# Refining a nanobody against an Enterococcus heme-binding protein

The target is a heme-binding protein from Enterococcus casseliflavus, or possibly one domain of it.

Target sequence: MRLVIAIDQYVKRNYPKPVGIKVVHQGLPIIRFLMAGRKESPWLERKERTVLESGHSSLYVYAQKDRDIQFAKWAQDERYAICGGGFPIIEDRKVTGAICVSGLAHLEDHKVITEVLKQMI

Starting nanobody (VHH), numbered sequentially rather than by an antibody scheme: QVQLVESGGGVVQAGGSLRLSCAASGSISNIFLMAWYRQAPGNVRRLVAAIGAGTGDTNYEDSVRGRFTISRDNAENTVSLQMNSLKPEDTAIYYCNVLGPNLRRDEIRASWGQGTQVTVSS

Here is the predicted structure of the unmutated complex.
Amino acid sequence: MRLVIAIDQYVKRNYPKPVGIKVVHQGLPIIRFLMAGRKESPWLERKERTVLESGHSSLYVYAQKDRDIQFAKWAQDERYAICGGGFPIIEDRKVTGAICVSGLAHLEDHKVITEVLKQMI
Amino acid sequence: QVQLVESGGGVVQAGGSLRLSCAASGSISNIFLMAWYRQAPGNVRRLVAAIGAGTGDTNYEDSVRGRFTISRDNAENTVSLQMNSLKPEDTAIYYCNVLGPNLRRDEIRASWGQGTQVTVSS
């Protein structure tokens, strides 16, 4: 809940466009929240899949797509999102969840997550 | 890596009080959420209370609201759970949990303690 509020406030302060936010833990959607004006789209779920199946942020996967055959194949697959905005939750070196933001340029989707996490610590 | 050590569990009669403590060590500068979970025999682990590291905001399971108080000592990197008016239903293993970002890897890490037993006798 507090993460969603922090993202909502940060995006409203810094960007003219709304985002969608999704948090998944242990295979269950904990939160799926669209800011006012954000339409439904598959991007949150595509970022979630990319994070859960790679164990990395979706930006990391984007950065490595020219060096990894699997990630290169995902770039041509609509079930994945080879772009920023997804972060893994790691427990005992295994991915157990994801935090995803979508609605801005992909580097800004990623930055939203990193900046909000910095503020919360 | 964050290491968590819980303490303060024990046996108490209904209506009594206990204070649980969880000391965090290691890479602790990046924690944004600390929480207590509990697991009763034959049940899943459930959230009891959480506290935001930077904001101090708290969240409680409905069954403990008004009886339990979560608090954080930032100087000692310790989260505590004051449990008052204890009931037999509060009997469980209590686990400390922390969430923190690892921004070098663009990830969030979750760490768990090993648990401390709380037993409330009628």

The site combined a strand edge with neighboring helices. In the starting design, CDR3 ran along that edge, with backbone hydrogen bonds from Ile108 to target Pro88 and Ile90, and from Ala110 to target Ile90. The nanobody's Phe32, Pro101, Leu103 and Ile108 gathered around the target's helical Leu117. Polar links joined nanobody Asp57 to target Arg2, Asp106 to target His110, and Trp112 to target Glu91.

Every structure and outcome here was computed, and none was measured. Each round altered the working design, meaning the best nanobody so far, and was compared with it.

## Round 1: Glu107Leu

Glu107Leu ranked lower than the starting design. The CDR3 glutamate had rested against target Pro88 and Ile90, seemingly good neighbors for leucine, yet the variant could not be placed with confidence. The contacts left this unexplained, and glutamate stayed.

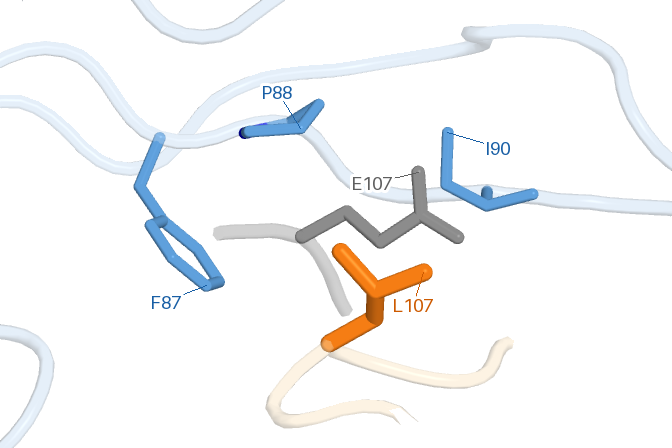
Glu107Leu beside target Phe87, Pro88 and Ile90, with the old side chain in gray, the new one in orange and target residues in blue. Here and below, any dashes link polar atoms that lie close in one sampled model; the description keeps to bonds found in a majority of the models.

## Round 2: Asp106Glu + Glu107Gly

Asp106Glu + Glu107Gly was predicted to weaken binding and was dropped. Asp106 had packed against target Phe87 and His110 and hydrogen-bonded to the histidine. No reliable complex emerged. The longer acid may have misaligned that bond, or glycine may have left target Pro88 and Ile90 uncovered.

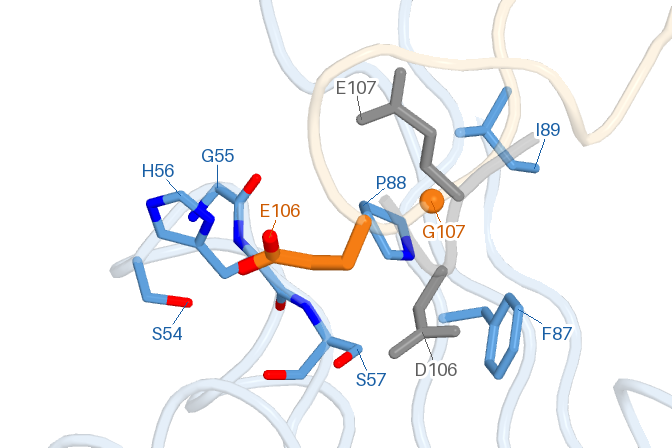
Asp106Glu + Glu107Gly overlaid on the earlier pose, near target Ser57, Phe87 and Pro88.

## Round 3: Ala110Tyr

With Ala110Tyr, predicted binding was reduced and the pose became uncertain. The alanine's backbone had hydrogen-bonded to target Ile90, and a large ring might have crowded this close approach of the two chains. Alanine was retained.

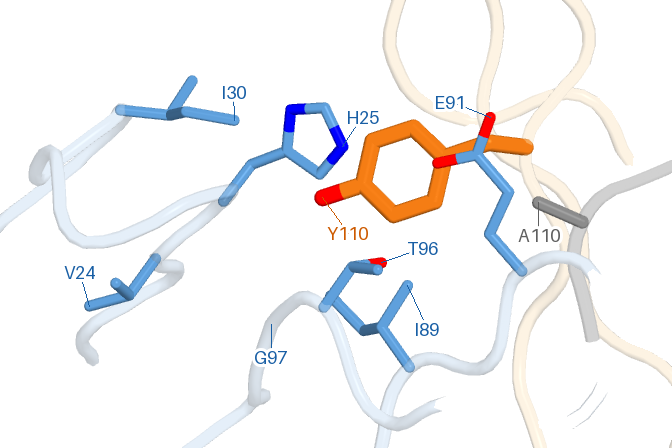
Ala110Tyr near target His25, Ile89 and Glu91.

## Round 4: Asn30Tyr

Asn30Tyr, in CDR1, ranked lower and was discarded. The asparagine had only grazed target Ile121. Tyrosine offered more surface for packing but yielded no trustworthy pose, a result that so faint an original contact did not explain.

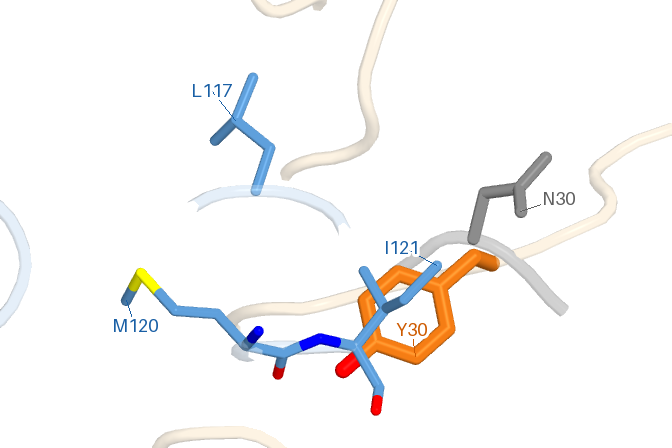
Asn30Tyr superimposed on the earlier pose, with target Leu117, Met120 and Ile121.

## Round 5: Leu103Phe + Glu107Asp

Leu103Phe + Glu107Asp was expected to reduce affinity, so neither replacement was kept. Leu103 had lain against target Thr114, Leu117 and Lys118. The variant's placement was unresolved. A rigid ring might have fitted that helix poorly, or the shorter acid at 107 might have covered less of target Pro88 and Ile90.

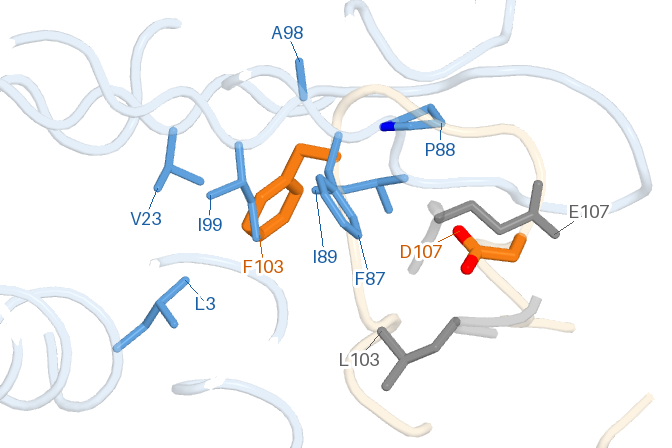
Leu103Phe + Glu107Asp overlaid on the earlier pose, with target Phe87, Pro88, Ile89 and Ile99.

## Round 6: Asp106Arg + Arg109Tyr

Predicted binding fell with Asp106Arg + Arg109Tyr, and the pair was set aside. Arg109 had merely brushed target Ile90, whereas Asp106 had bonded to target His110. Reversing the charge at 106 was a plausible cause, but with two changes and no dependable pose, it remained a guess.

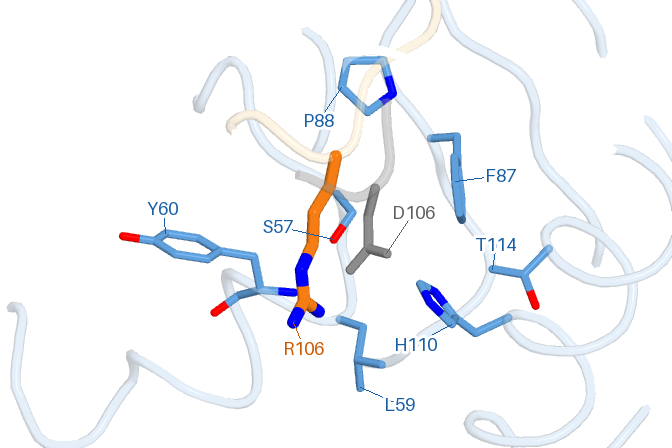
Asp106Arg placed on the earlier pose, near target Phe87, His110 and Thr114.

## Round 7: Ala110Asp

Ala110Asp ranked lower, and the working design stood. As with tyrosine, the backbone pairing with target Ile90 gave way to an uncertain complex. Aspartate may have been repelled by target Glu91, but the two results together suggested a simpler preference for a small side chain.

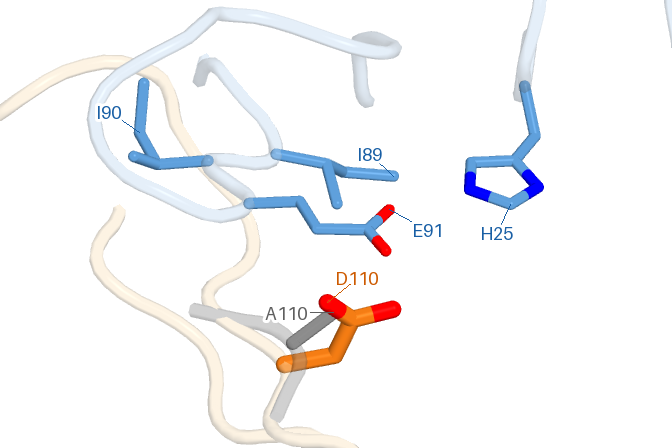
Ala110Asp overlaid on the earlier pose, beside target Ile89, Ile90 and Glu91.

## Round 8: Asp106Gly + Arg109Leu

Asp106Gly + Arg109Leu was predicted to weaken binding and went no further. Glycine removed the side chain that had met target Phe87 and His110, while leucine replaced a marginal neighbor of target Ile90. No convincing pose was found, and the two effects could not be separated.

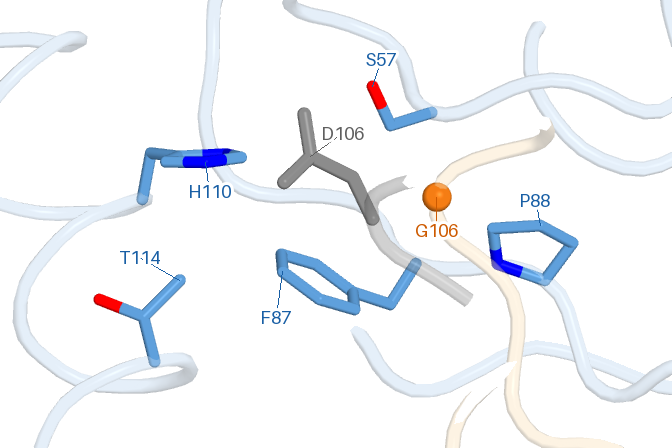
Asp106Gly superimposed on the earlier pose, with target Phe87, His110 and Thr114.

## Round 9: Ile108Thr

Ile108Thr was expected to reduce affinity and was not adopted. Besides pairing with the target strand, the isoleucine had nestled among target Ile89, Ile99 and Leu117. The variant lacked a well-defined pose. Threonine keeps the branched shape but brings a hydroxyl, which probably suited these nonpolar surroundings poorly.

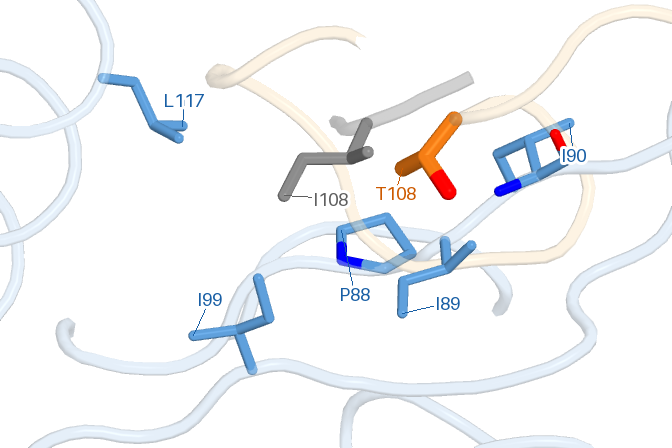
Ile108Thr overlaid on the earlier pose, among target Ile89, Ile99 and Leu117.

## Round 10: Leu103Ile

Leu103Ile ranked lower, so leucine remained. Its fit against target Thr114, Leu117 and Lys118 could not be confidently reproduced. Because the two residues are isomers, shape probably mattered: isoleucine branches closer to the backbone, which could alter the loop or its packing.

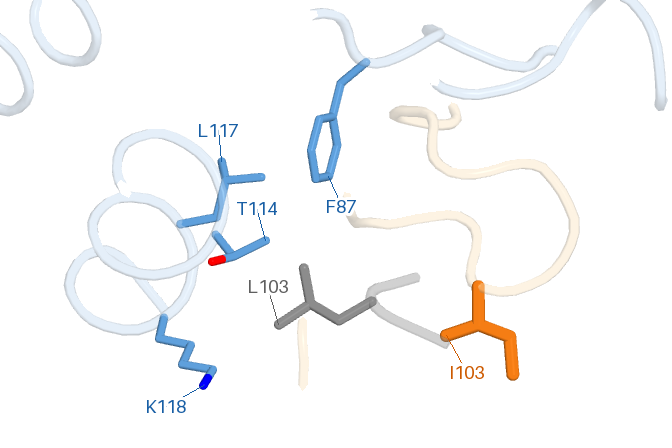
Leu103Ile placed on the earlier pose, facing target Thr114, Leu117 and Lys118.

## Round 11: Gly54Arg + Asp106Gly

For Gly54Arg + Asp106Gly, predicted binding was reduced, and both were dropped. Gly54, in CDR2, had scarcely reached target Met120, while Asp106 had engaged target Phe87 and His110. The modelled complex was unreliable, and either replacement could have been responsible.

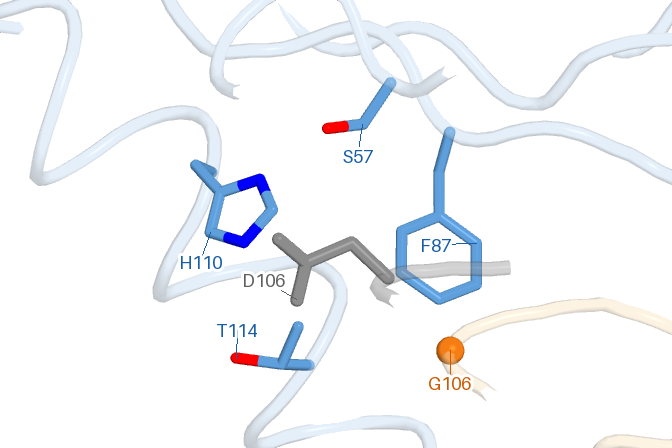
Asp106Gly near target Ser57, Phe87 and His110.

## Round 12: Leu99Phe + Glu107Phe

Leu99Phe + Glu107Phe was predicted to strengthen binding greatly and became the working design. Leu99 had made no consistent target contact, but the new ring packed against target His25. Phe107 kept the glutamate's partners, target Pro88 and Ile90. Elsewhere, framework Tyr37 gained contact with target Leu28, and nanobody Ile108 with target Phe87.

Aromatic rings stack well on histidine and proline, so both could have helped, though neither was tested alone. The leucine result in round 1 suggested that hydrophobicity at 107 was not enough by itself.

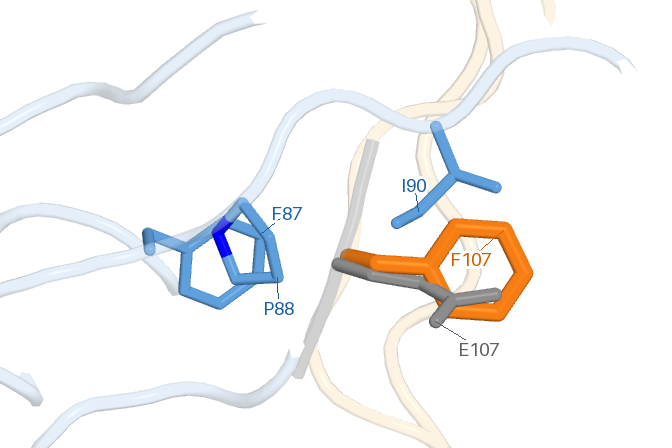
Glu107Phe beside target Phe87, Pro88 and Ile90.

## Round 13: Gly54Arg

Gly54Arg alone left predicted binding essentially unchanged and was not carried forward. Glycine had skimmed target Met120 and Ile121, and arginine did likewise while also brushing target Gln119. This tolerance pointed toward Asp106Gly as the problem in round 11, although the working design had since changed.

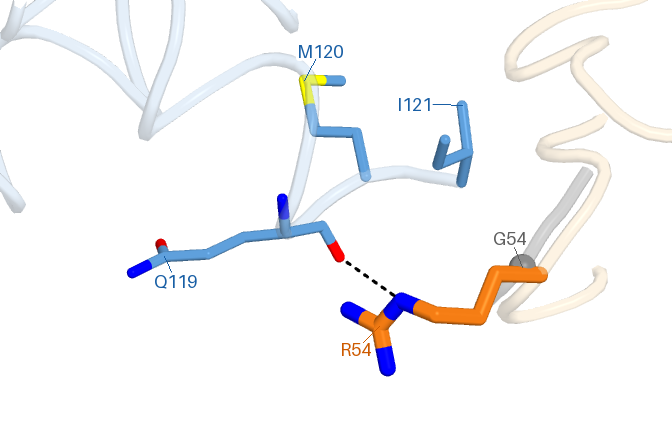
Gly54Arg near target Gln119, Met120 and Ile121.

## Round 14: Phe99Asp + Asp106Thr

Phe99Asp + Asp106Thr ranked far lower and was discarded. It removed both the ring against target His25 and the carboxylate at target His110, and the nanobody no longer had a credible pose. Either loss, or both, could have accounted for the drop.

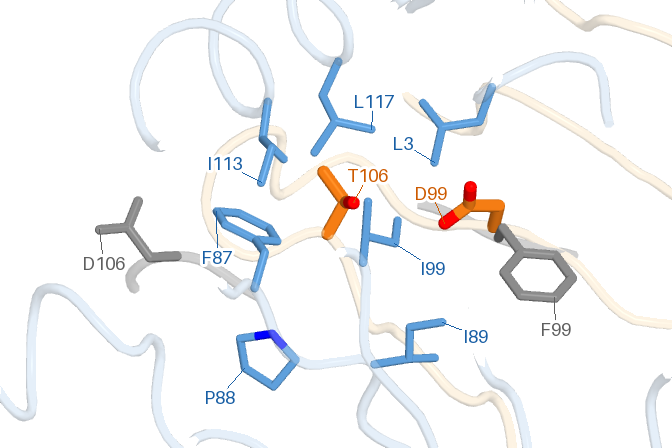
Phe99Asp + Asp106Thr overlaid on the earlier pose, with target Phe87, Pro88, Ile89 and Leu117.

## Round 15: Pro101Val

Pro101Val was expected to enhance affinity and joined the working design. Valine preserved proline's packing against target Leu117 and Ile121 and also reached target Phe87. Nanobody Gly54 gained a backbone hydrogen bond with target Met120, while Leu103 lost contact with target Leu117. Removing the proline ring may have let CDR3 settle more snugly into this hydrophobic patch.

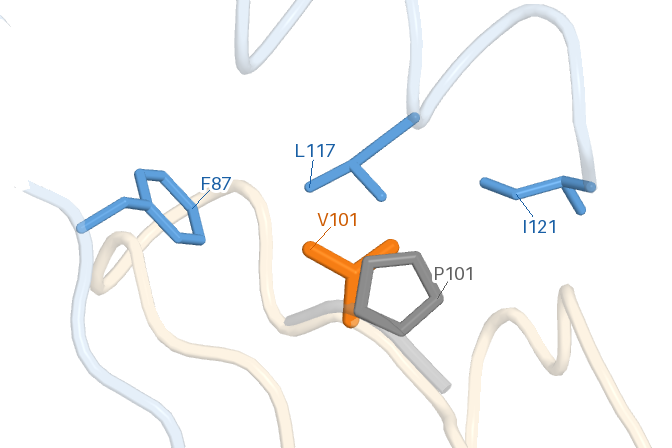
Pro101Val among target Phe87, Leu117 and Ile121.

## Round 16: Ile108Val

Ile108Val ranked about the same, and isoleucine was retained. Valine kept the backbone bonds to target Pro88 and Ile90 and the packing against target Phe87 and Ile89, but fell short of target Ile99 and Leu117. Alongside the threonine result on the starting design, this suggested that nonpolar character mattered more than reach.

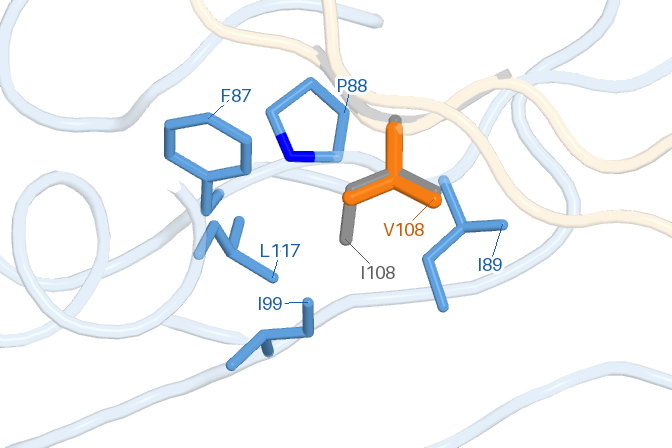
Ile108Val with target Phe87, Ile89, Ile99 and Leu117.

## Round 17: Leu33Gln

With Leu33Gln, predicted binding improved, and the replacement was kept. The CDR1 leucine had made only glancing contact with target Arg2, whereas glutamine hydrogen-bonded to it. That arginine also gained a bond to the backbone of nanobody Phe32 and packing from nanobody Asn59. Framework Val44 met target Pro29, though Gly54 lost its bond with target Met120. An amide can accept hydrogen bonds from arginine as leucine's side chain cannot, which probably explained the gain.

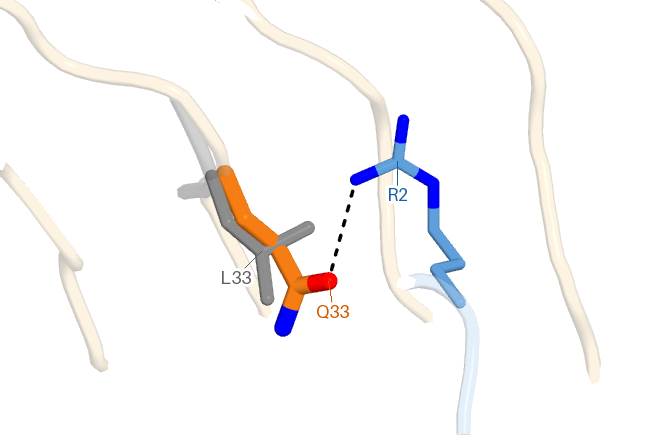
Leu33Gln next to target Arg2.

## Round 18: Gly52Lys + Asp106Phe

Gly52Lys + Asp106Phe was predicted to weaken binding sharply and was not kept. Gly52, in CDR2, had lightly touched target Arg2, but lysine found no stable partner. Phe106 packed against target Phe87, His110 and Thr114 without the hydrogen bond to the histidine.

Although Gly54 regained its bond with target Met120, target Arg2 lost its salt bridge to Asp57 and its bond to the Phe32 backbone, and Val101 left target Phe87. Positive charge near the arginine may have added to the cost of removing Asp106.

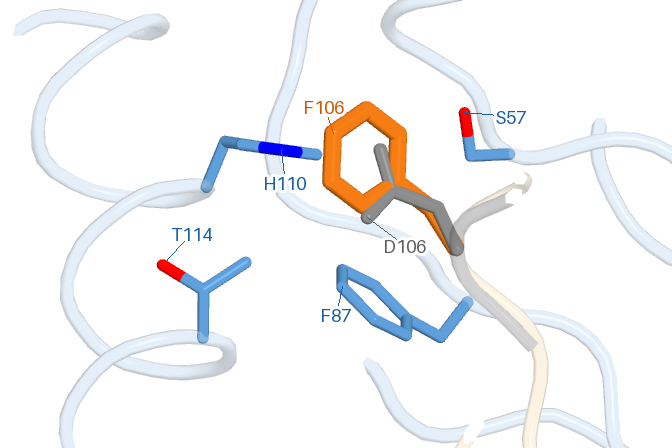
Asp106Phe beside target Phe87, His110 and Thr114.

## The final design

The best design carried Leu33Gln + Leu99Phe + Pro101Val + Glu107Phe. It ranked far higher than the start, with a confidently predicted interface.

Final sequence: QVQLVESGGGVVQAGGSLRLSCAASGSISNIFQMAWYRQAPGNVRRLVAAIGAGTGDTNYEDSVRGRFTISRDNAENTVSLQMNSLKPEDTAIYYCNVFGVNLRRDFIRASWGQGTQVTVSS

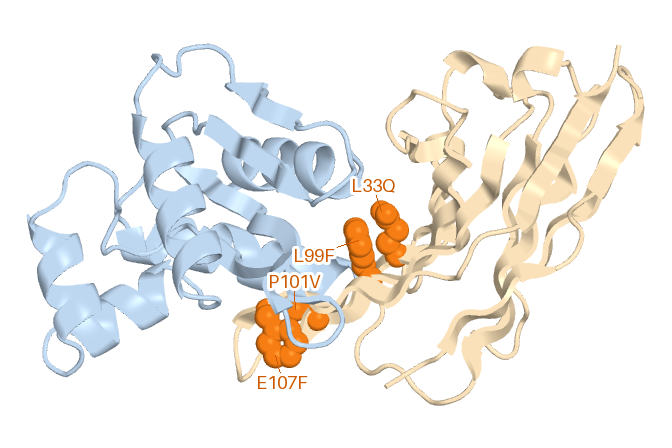
The whole final complex, with the target in pale blue, the nanobody in pale orange and the side chains that differ from the start as orange spheres.

## What the target wants from a binder

The predictions favored a CDR3 paired with the target strand at Pro88 and Ile90, using a nonpolar isoleucine or valine at nanobody position 108 and a small alanine at 110. Nanobody Phe32, Val101 and Leu103 covered the adjacent helical surface. Phenylalanines at 99 and 107, favored as a pair, met target His25 and target Pro88 and Ile90, respectively. Framework Tyr37, Val44, Arg45 and Arg46 extended the interface over target Leu28 and Pro29, and Trp112 bonded to target Glu91.

The charged and polar sites appeared to need matching partners: nanobody Gln33 and Asp57 for target Arg2, and Asp106 for target His110. Every variant without Asp106 ranked lower, although each also carried another replacement.

On the nanobody, the predictions argued against threonine at 108, tyrosine or aspartate at 110, isoleucine at 103, tyrosine at 30 and leucine alone at 107. More tentatively, they discouraged placing a positive charge near target Arg2.